Side-chain substitutions in a minibinder against a Sel1 repeat protein

The target was a Sel1 repeat family protein from Avibacterium paragallinarum. Its site was a mostly helical surface on which hydrophobic side chains lay among many acidic ones.

Target sequence: MVLLSFTVLGATPVFSQLNEDLIEQAILSGGEPLQQAFEAADRGEWHKAAKLFPPLAEQGNVGAQFMLAAMFNEGMGVKQDFQQATKWYAKAAEQGLAEAQFSLANAYHEGKGVKTR

Starting binder, 82 residues: SRKRRKKIAIEQLISARKYYRRVKKRIEDGDDGDSKVDYRLFLFLRLLIRILLRQLRRDYVDDDDDDEDVIEFIEEYEEELE

In silico complex, binder last:
Amino acid sequence: MVLLSFTVLGATPVFSQLNEDLIEQAILSGGEPLQQAFEAADRGEWHKAAKLFPPLAEQGNVGAQFMLAAMFNEGMGVKQDFQQATKWYAKAAEQGLAEAQFSLANAYHEGKGVKTR
Amino acid sequence: SRKRRKKIAIEQLISARKYYRRVKKRIEDGDDGDSKVDYRLFLFLRLLIRILLRQLRRDYVDDDDDDEDVIEFIEEYEEELE
Repeated sequence: MVLLSFTVLGATPVFSQLNEDLIEQAILSGGEPLQQAFEAADRGEWHKAAKLFPPLAEQGNVGAQFMLAAMFNEGMGVKQDFQQATKWYAKAAEQGLAEAQFSLANAYHEGKGVKTR
Repeated sequence: SRKRRKKIAIEQLISARKYYRRVKKRIEDGDDGDSKVDYRLFLFLRLLIRILLRQLRRDYVDDDDDDEDVIEFIEEYEEELE
């Protein structure tokens, strides 16, 4: 029992589960400006979103950092730029966002937006 | 490995969908009625799931592979988000 539980805990959780407390703190602290950025993105107004997310991401909002990283990674509202994507994924990953940690690990594995050795 | 990374990507989507459904139900039940936090969460989670689905389709689905289960999974999630 204990050995089996230990093995399961040790193998899986780092990348696979949302940190709901982290997300809720970012949503609360981001306020109306964050809501406007999310609304623009949800409507597909990516050029507007590209103006709204950067100040929030610079201020440390993990939701804005993840969104901005994804936008650079996909070229949504901005020219695709894997270096910028990896920069913002790294900031969000440093704050503990599992999806950003996973995206950053994949970027290193594939040599996207990082120096290859 | 690619197979392990695909499994992690799918597990992230399952986790995000569970949270999305809880938030959507709170909004629909109207307990707080017009909680701005729940609305922002709803928007973020919908965007997050769309991004993760796009990445899963691009990075981990091969047209010549036996990834039919993953394609069906993606389509199911995309339909839920409309």

All structures and binding outcomes here were computed, and none was measured. The binder met the site with its first two helices. At each step, a script made substitutions in the template, meaning the best design so far, and only an improved variant replaced it.

Step 1 was K36G/L41I/L47I, in helix 2. Binder Lys36 grazed the target, Leu41 lay against target Glu24 and Ile27, and Leu47 sat among target Phe38, Ala41 and Met67. Judged against the template, predicted binding was diminished. Both isoleucines kept the leucines' partners, so the contacts explained little. Glycine and β-branched residues may have weakened the helix.

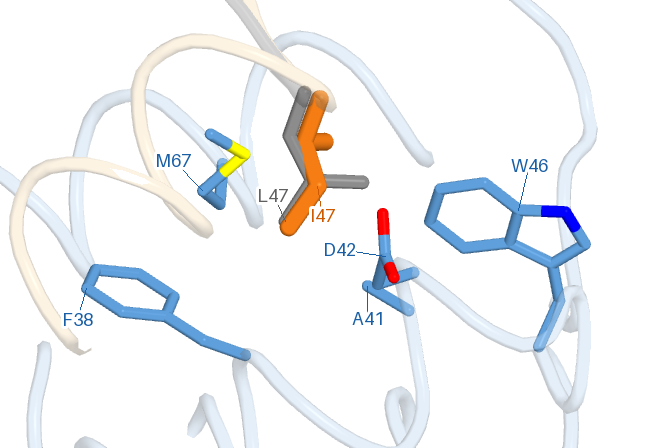
L47I near target Phe38, Ala41 and Met67, with the old side chain gray, the new one orange and target residues blue. In every panel, a dashed line is a polar contact in that particular model; the discussion ignores those that don't recur across predictions.

Step 2 was R5T/V37L. In helix 1, binder Arg5 touched target Phe102 and hydrogen-bonded to His109, while Val37 in helix 2 skimmed target Ile27 and Leu28. The complex was predicted to form about as readily. Thr5 kept only Phe102, and closer packing by Leu37 perhaps offset the loss.

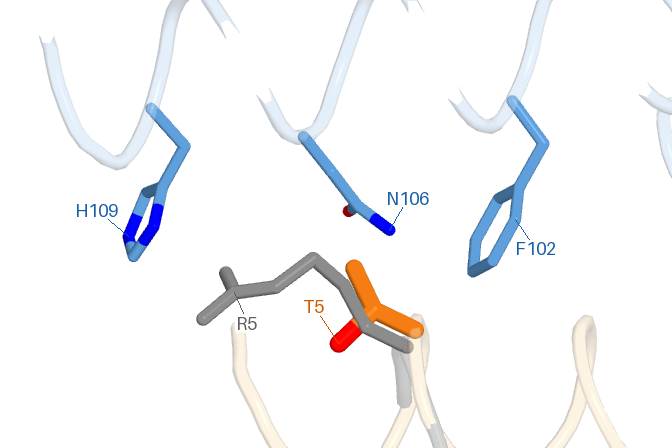
R5T near target Phe102, Asn106 and His109.

Step 3 was S15M/R40T/L41Y. Binder Ser15 hydrogen-bonded to the backbone of target Leu18, Arg40 engaged target Ile27, Gly31, Glu32 and Gln35, and Leu41 covered target Glu24 and Ile27. In the model, the variant looked no better or worse. Met15 lost the backbone bond and Thr40 the Glu32 salt bridge, but Tyr41 hydrogen-bonded to target Glu20, possibly compensating.

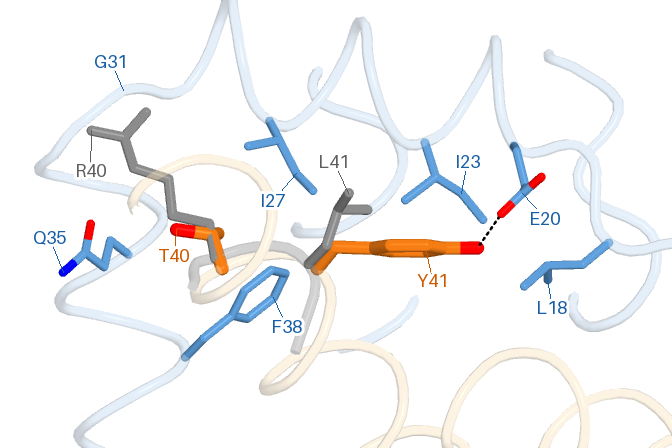
R40T/L41Y near target Glu20, Ile27 and Gln35.

Step 4 was V37T/L41K. Binder Val37 lay at the fringe of target Ile27 and Leu28, and Leu41 set a hydrocarbon against acidic target Glu24. The pair was predicted to enhance affinity and became the template. Thr37 stayed peripheral, whereas Lys41 preserved the packing and added a salt bridge to Glu24. Lysine's long stem and charged tip probably suited this spot, although that substitution was not tested alone.

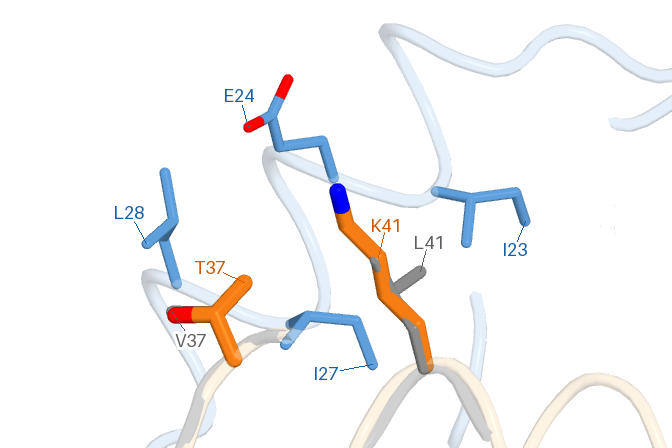
V37T/L41K near target Glu24, Ile27 and Leu28.

Step 5 was L43V/L48T/I51V, along helix 2. Binder Leu43 met target Phe38 and Asp42, Leu48 met target Phe66 and Glu99, and Ile51 met target Phe66, Met67 and Ala70. The computed affinity roughly equalled the template's. The smaller side chains retained every partner except Met67, suggesting some latitude in size.

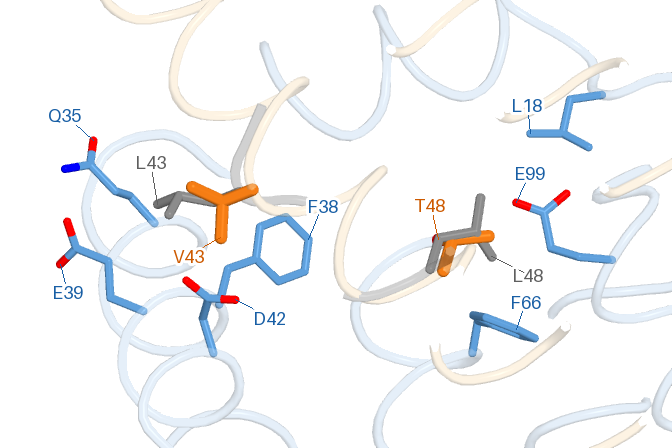
L43V/L48T near target Phe38, Asp42, Phe66 and Glu99.

Step 6 was R40F/L43K. Binder Arg40 lay along target Ile27 and Gly31 and hydrogen-bonded to Gln35, while Leu43 covered target Phe38 and Asp42. Computationally, the variant bound less favorably than the template. Phe40 shifted toward target Phe38 and Glu39 without the hydrogen bond. Lys43 paired with Asp42, but both it and binder Leu47 lost Phe38. The new salt bridge apparently could not repay these losses.

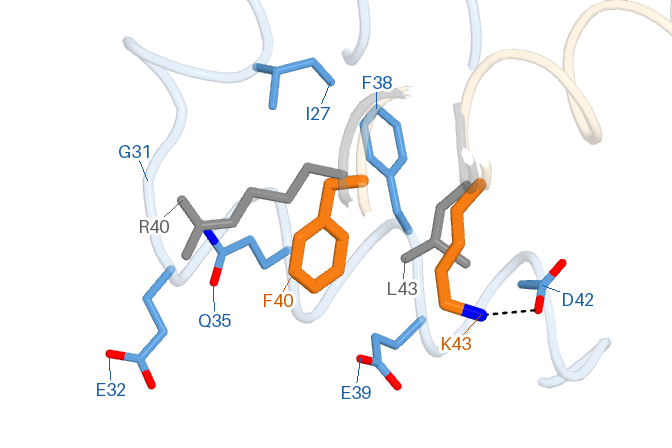
R40F/L43K near target Gln35, Phe38 and Asp42.

Step 7 was L48M/I51V/D59L. Binder Leu48 and Ile51 both touched target Phe66, and Asp59 sat near the like charge of target Glu110. Predicted binding improved over the template, and all three substitutions were carried forward. Met48 kept the same partners, Val51 lost target Met67, and Leu59 only brushed target Phe102 and Asn106. Relief of repulsion was a plausible cause, especially as binder Arg5 now paired with Glu110, but the individual effects were not separated.

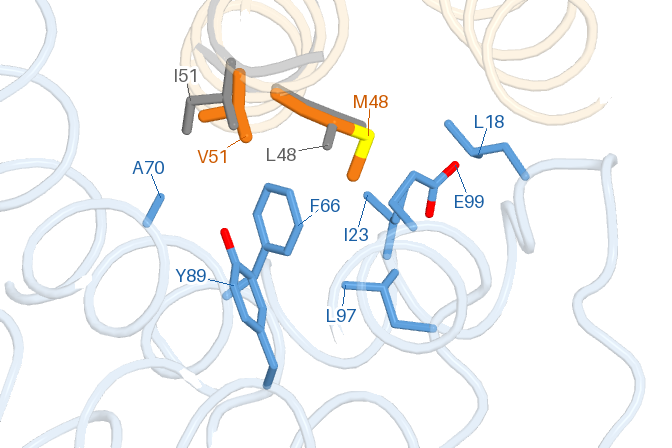
L48M/I51V near target Phe66, Ala70 and Glu99.

Step 8 was T37S/L47Y. Binder Thr37 hardly reached the target, whereas Leu47 nestled among target Phe38, Ala41, Asp42 and Met67. The complex was predicted to form far less readily. Ser37 remained peripheral. Tyr47 kept only Met67 and met target Trp46, and binder Val51 lost target Ala70. The ring was probably too large for the space leucine had filled.

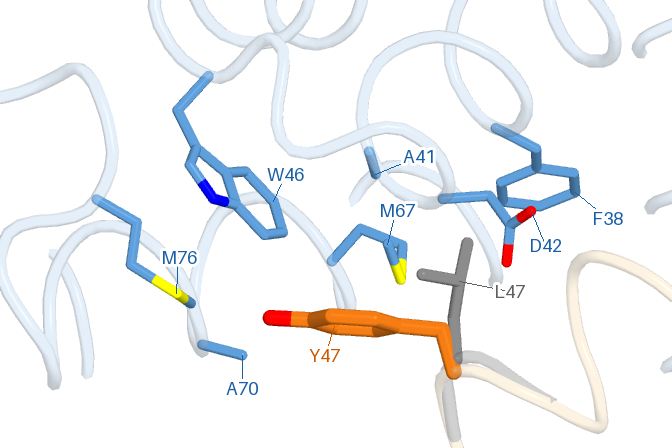
L47Y near target Phe38, Ala41, Trp46 and Met67.

Step 9 was R4I/E76D. Neither binder Arg4 in helix 1 nor Glu76 in helix 3 had a lasting target contact. The modelled variant looked much like the template in quality. Ile4 grazed target Thr7 and Leu9 and Asp76 found no partner, so both presumably lay too far out to matter.

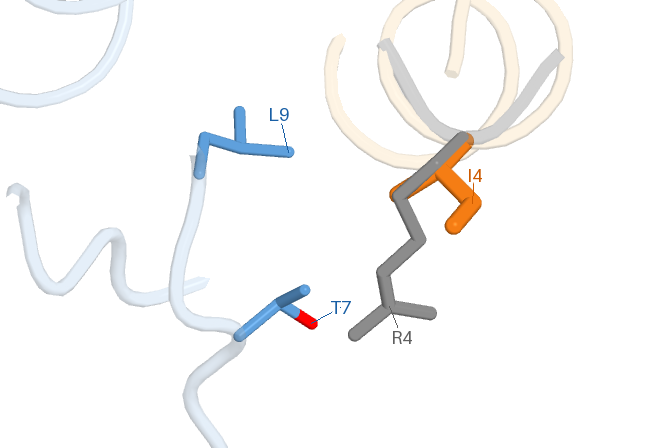
R4I near target Thr7 and Leu9.

Step 10 was R4I/Q12M/R54I. Binder Arg4 had no steady partner, Gln12 hydrogen-bonded to the backbones of target Phe15 and Ala98, and Arg54 leaned on target Glu74. The set was predicted to be affinity-neutral. Ile54 scarcely reached Glu74, while Met12 fitted against target Ser16, Ala98, Glu99 and Phe102. Packing may have stood in for the lost hydrogen bonds.

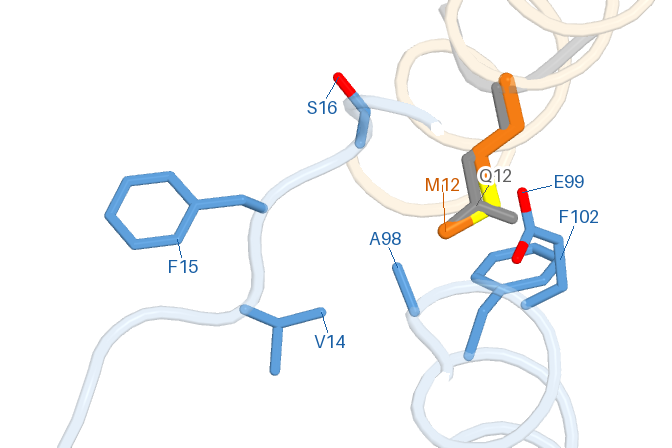
Q12M near target Phe15, Ala98 and Phe102.

Step 11 was Q12M/S15N/R46K. Binder Gln12 and Ser15 bonded to the target backbone, and Arg46 paired with target Asp42. The expected affinity was close to the template's. Met12 packed as before, Asn15 bonded to the backbone of target Ser16 instead of Leu18, and Lys46 kept the salt bridge, so the exchanges seemed to balance.

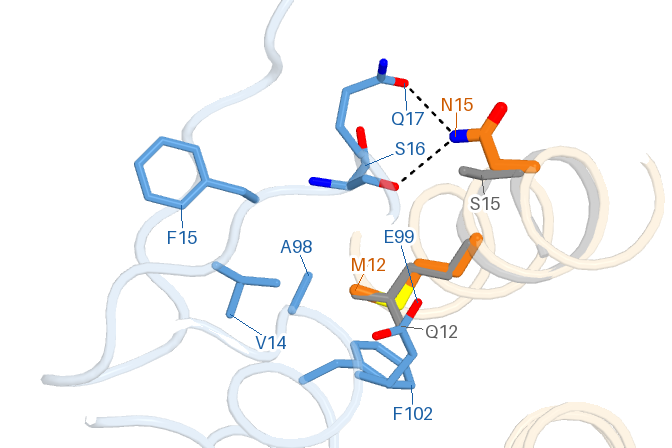
Q12M/S15N near target Ser16, Gln17 and Phe102.

Step 12 was Q12M/R46K, again replacing the binder's partners for target Phe15, Ala98 and Asp42. Computationally, this variant bound comparably to the template. Met12 and Lys46 repeated their contacts, suggesting that either positive side chain could serve Asp42.

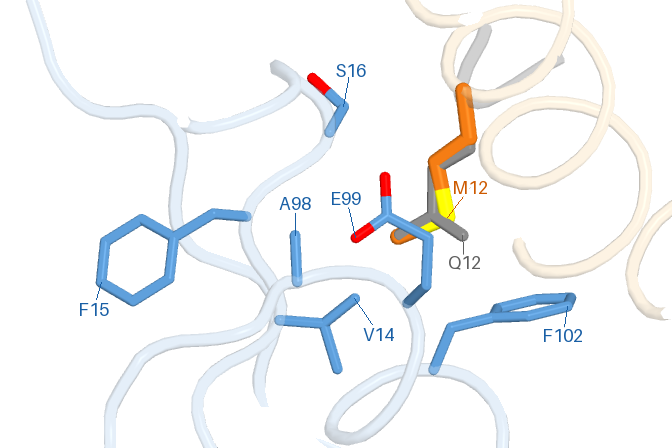
Q12M near target Ser16, Ala98, Glu99 and Phe102.

Step 13 was S15N/T37V. Binder Ser15 touched target Gln17 and bonded to Leu18, while Thr37 skimmed target Ile27 and Leu28. Against the template, predicted binding was essentially unchanged. Asn15 again bonded to target Ser16, and Val37 rested on Ile27. This tolerated reversal pointed to Lys41 as the likelier contributor in step 4.

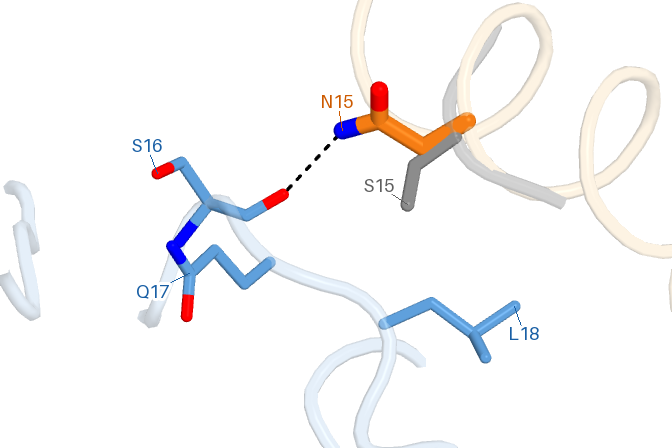
S15N near target Ser16, Gln17 and Leu18.

Step 14 was T37V/R40N. Binder Thr37 was peripheral, and Arg40 made a salt bridge with target Glu32 and a hydrogen bond with Gln35. The complex was expected to form about as readily. Both new residues touched target Ile27, and Asn40 kept the Gln35 bond, so the salt bridge appeared dispensable.

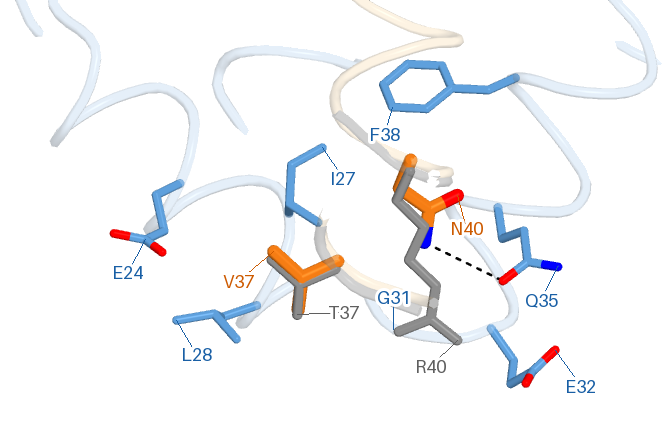
T37V/R40N near target Ile27, Glu32 and Gln35.

Step 15 was S15N/R40N/R54I, at binder residues whose target partners included Leu18, Gln35 and Glu74, respectively. In the prediction, it amounted to an even trade. Ile54 largely withdrew from Glu74, but the asparagines hydrogen-bonded to target Ser16 and Gln35, which may have sufficed.

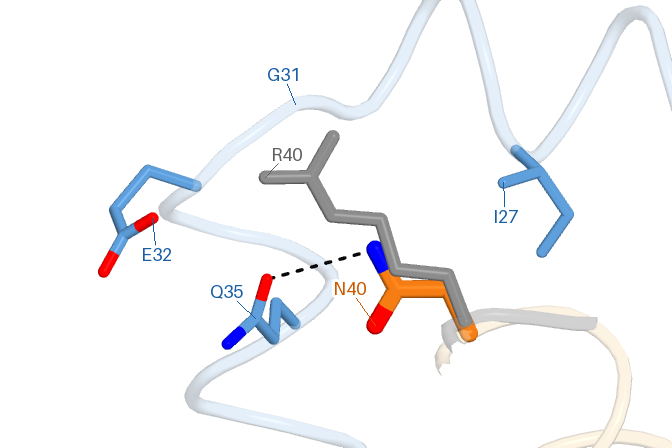
R40N near target Ile27, Gly31, Glu32 and Gln35.

Step 16 was L13A/S15N/Y19A, in helix 1. Binder Leu13 had no regular target partner, Ser15 bonded to target Leu18, and Tyr19 covered target Leu18, Glu20 and Ile23. The computed effect on affinity was neutral. Asn15 switched to target Ser16, and Ala19 gave up most of the ring's contacts. Binder Met48 now reached Leu18, perhaps making up part of the difference.

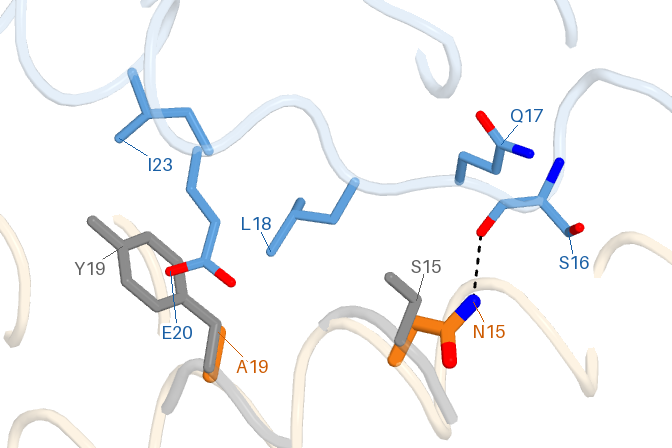
S15N/Y19A near target Ser16, Leu18, Glu20 and Ile23.

Step 17 was K41I/M48K. Binder Lys41 paired with target Glu24, and Met48 lay against target Phe66 and Glu99. The predicted affinity about matched the template's. Ile41 touched target Ile27 and lost the salt bridge, while Lys48 kept its packing and paired with Glu99. One charge pair plausibly replaced another.

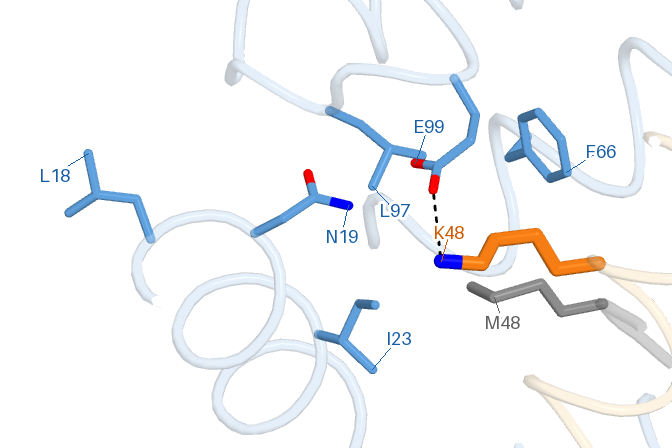
M48K near target Phe66 and Glu99.

The best design overall was the template from step 7, carrying V37T/L41K/L48M/I51V/D59L. It was predicted to bind better than the start, and its interface was modelled with confidence.

Final sequence: SRKRRKKIAIEQLISARKYYRRVKKRIEDGDDGDSKTDYRKFLFLRLMIRVLLRQLRRLYVDDDDDDEDVIEFIEEYEEELE

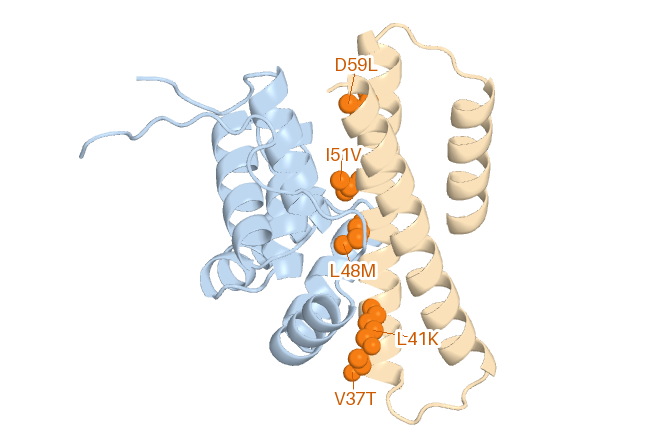
The final complex, with the target pale blue, the binder pale orange and side chains that differ from the start as orange spheres.

The predictions favored a hydrophobic center on binder helix 2, with Leu43, Phe44, Leu47, Met48 and Val51 covering target Phe38, Phe66, Met67 and Ala70. Position 47 seemed best kept as leucine, although its replacements always came with other substitutions, whereas position 48 accepted varied side chains. Helix 1 covered target Phe102 through Arg5, Ile8, Ala9 and either glutamine or methionine at 12.

Around that center, the predictions favored positive residues facing the target's acids: binder Lys41 at Glu24, Arg22 at Glu20, positions 46 and 50 at Asp42, and Arg58 at Glu74. They also favored a polar residue at binder position 40 able to bond to target Gln35. The features to avoid, each inferred from combined substitutions, were an acid near target Glu110, phenylalanine at 40 together with lysine at 43, and above all a bulky ring at 47.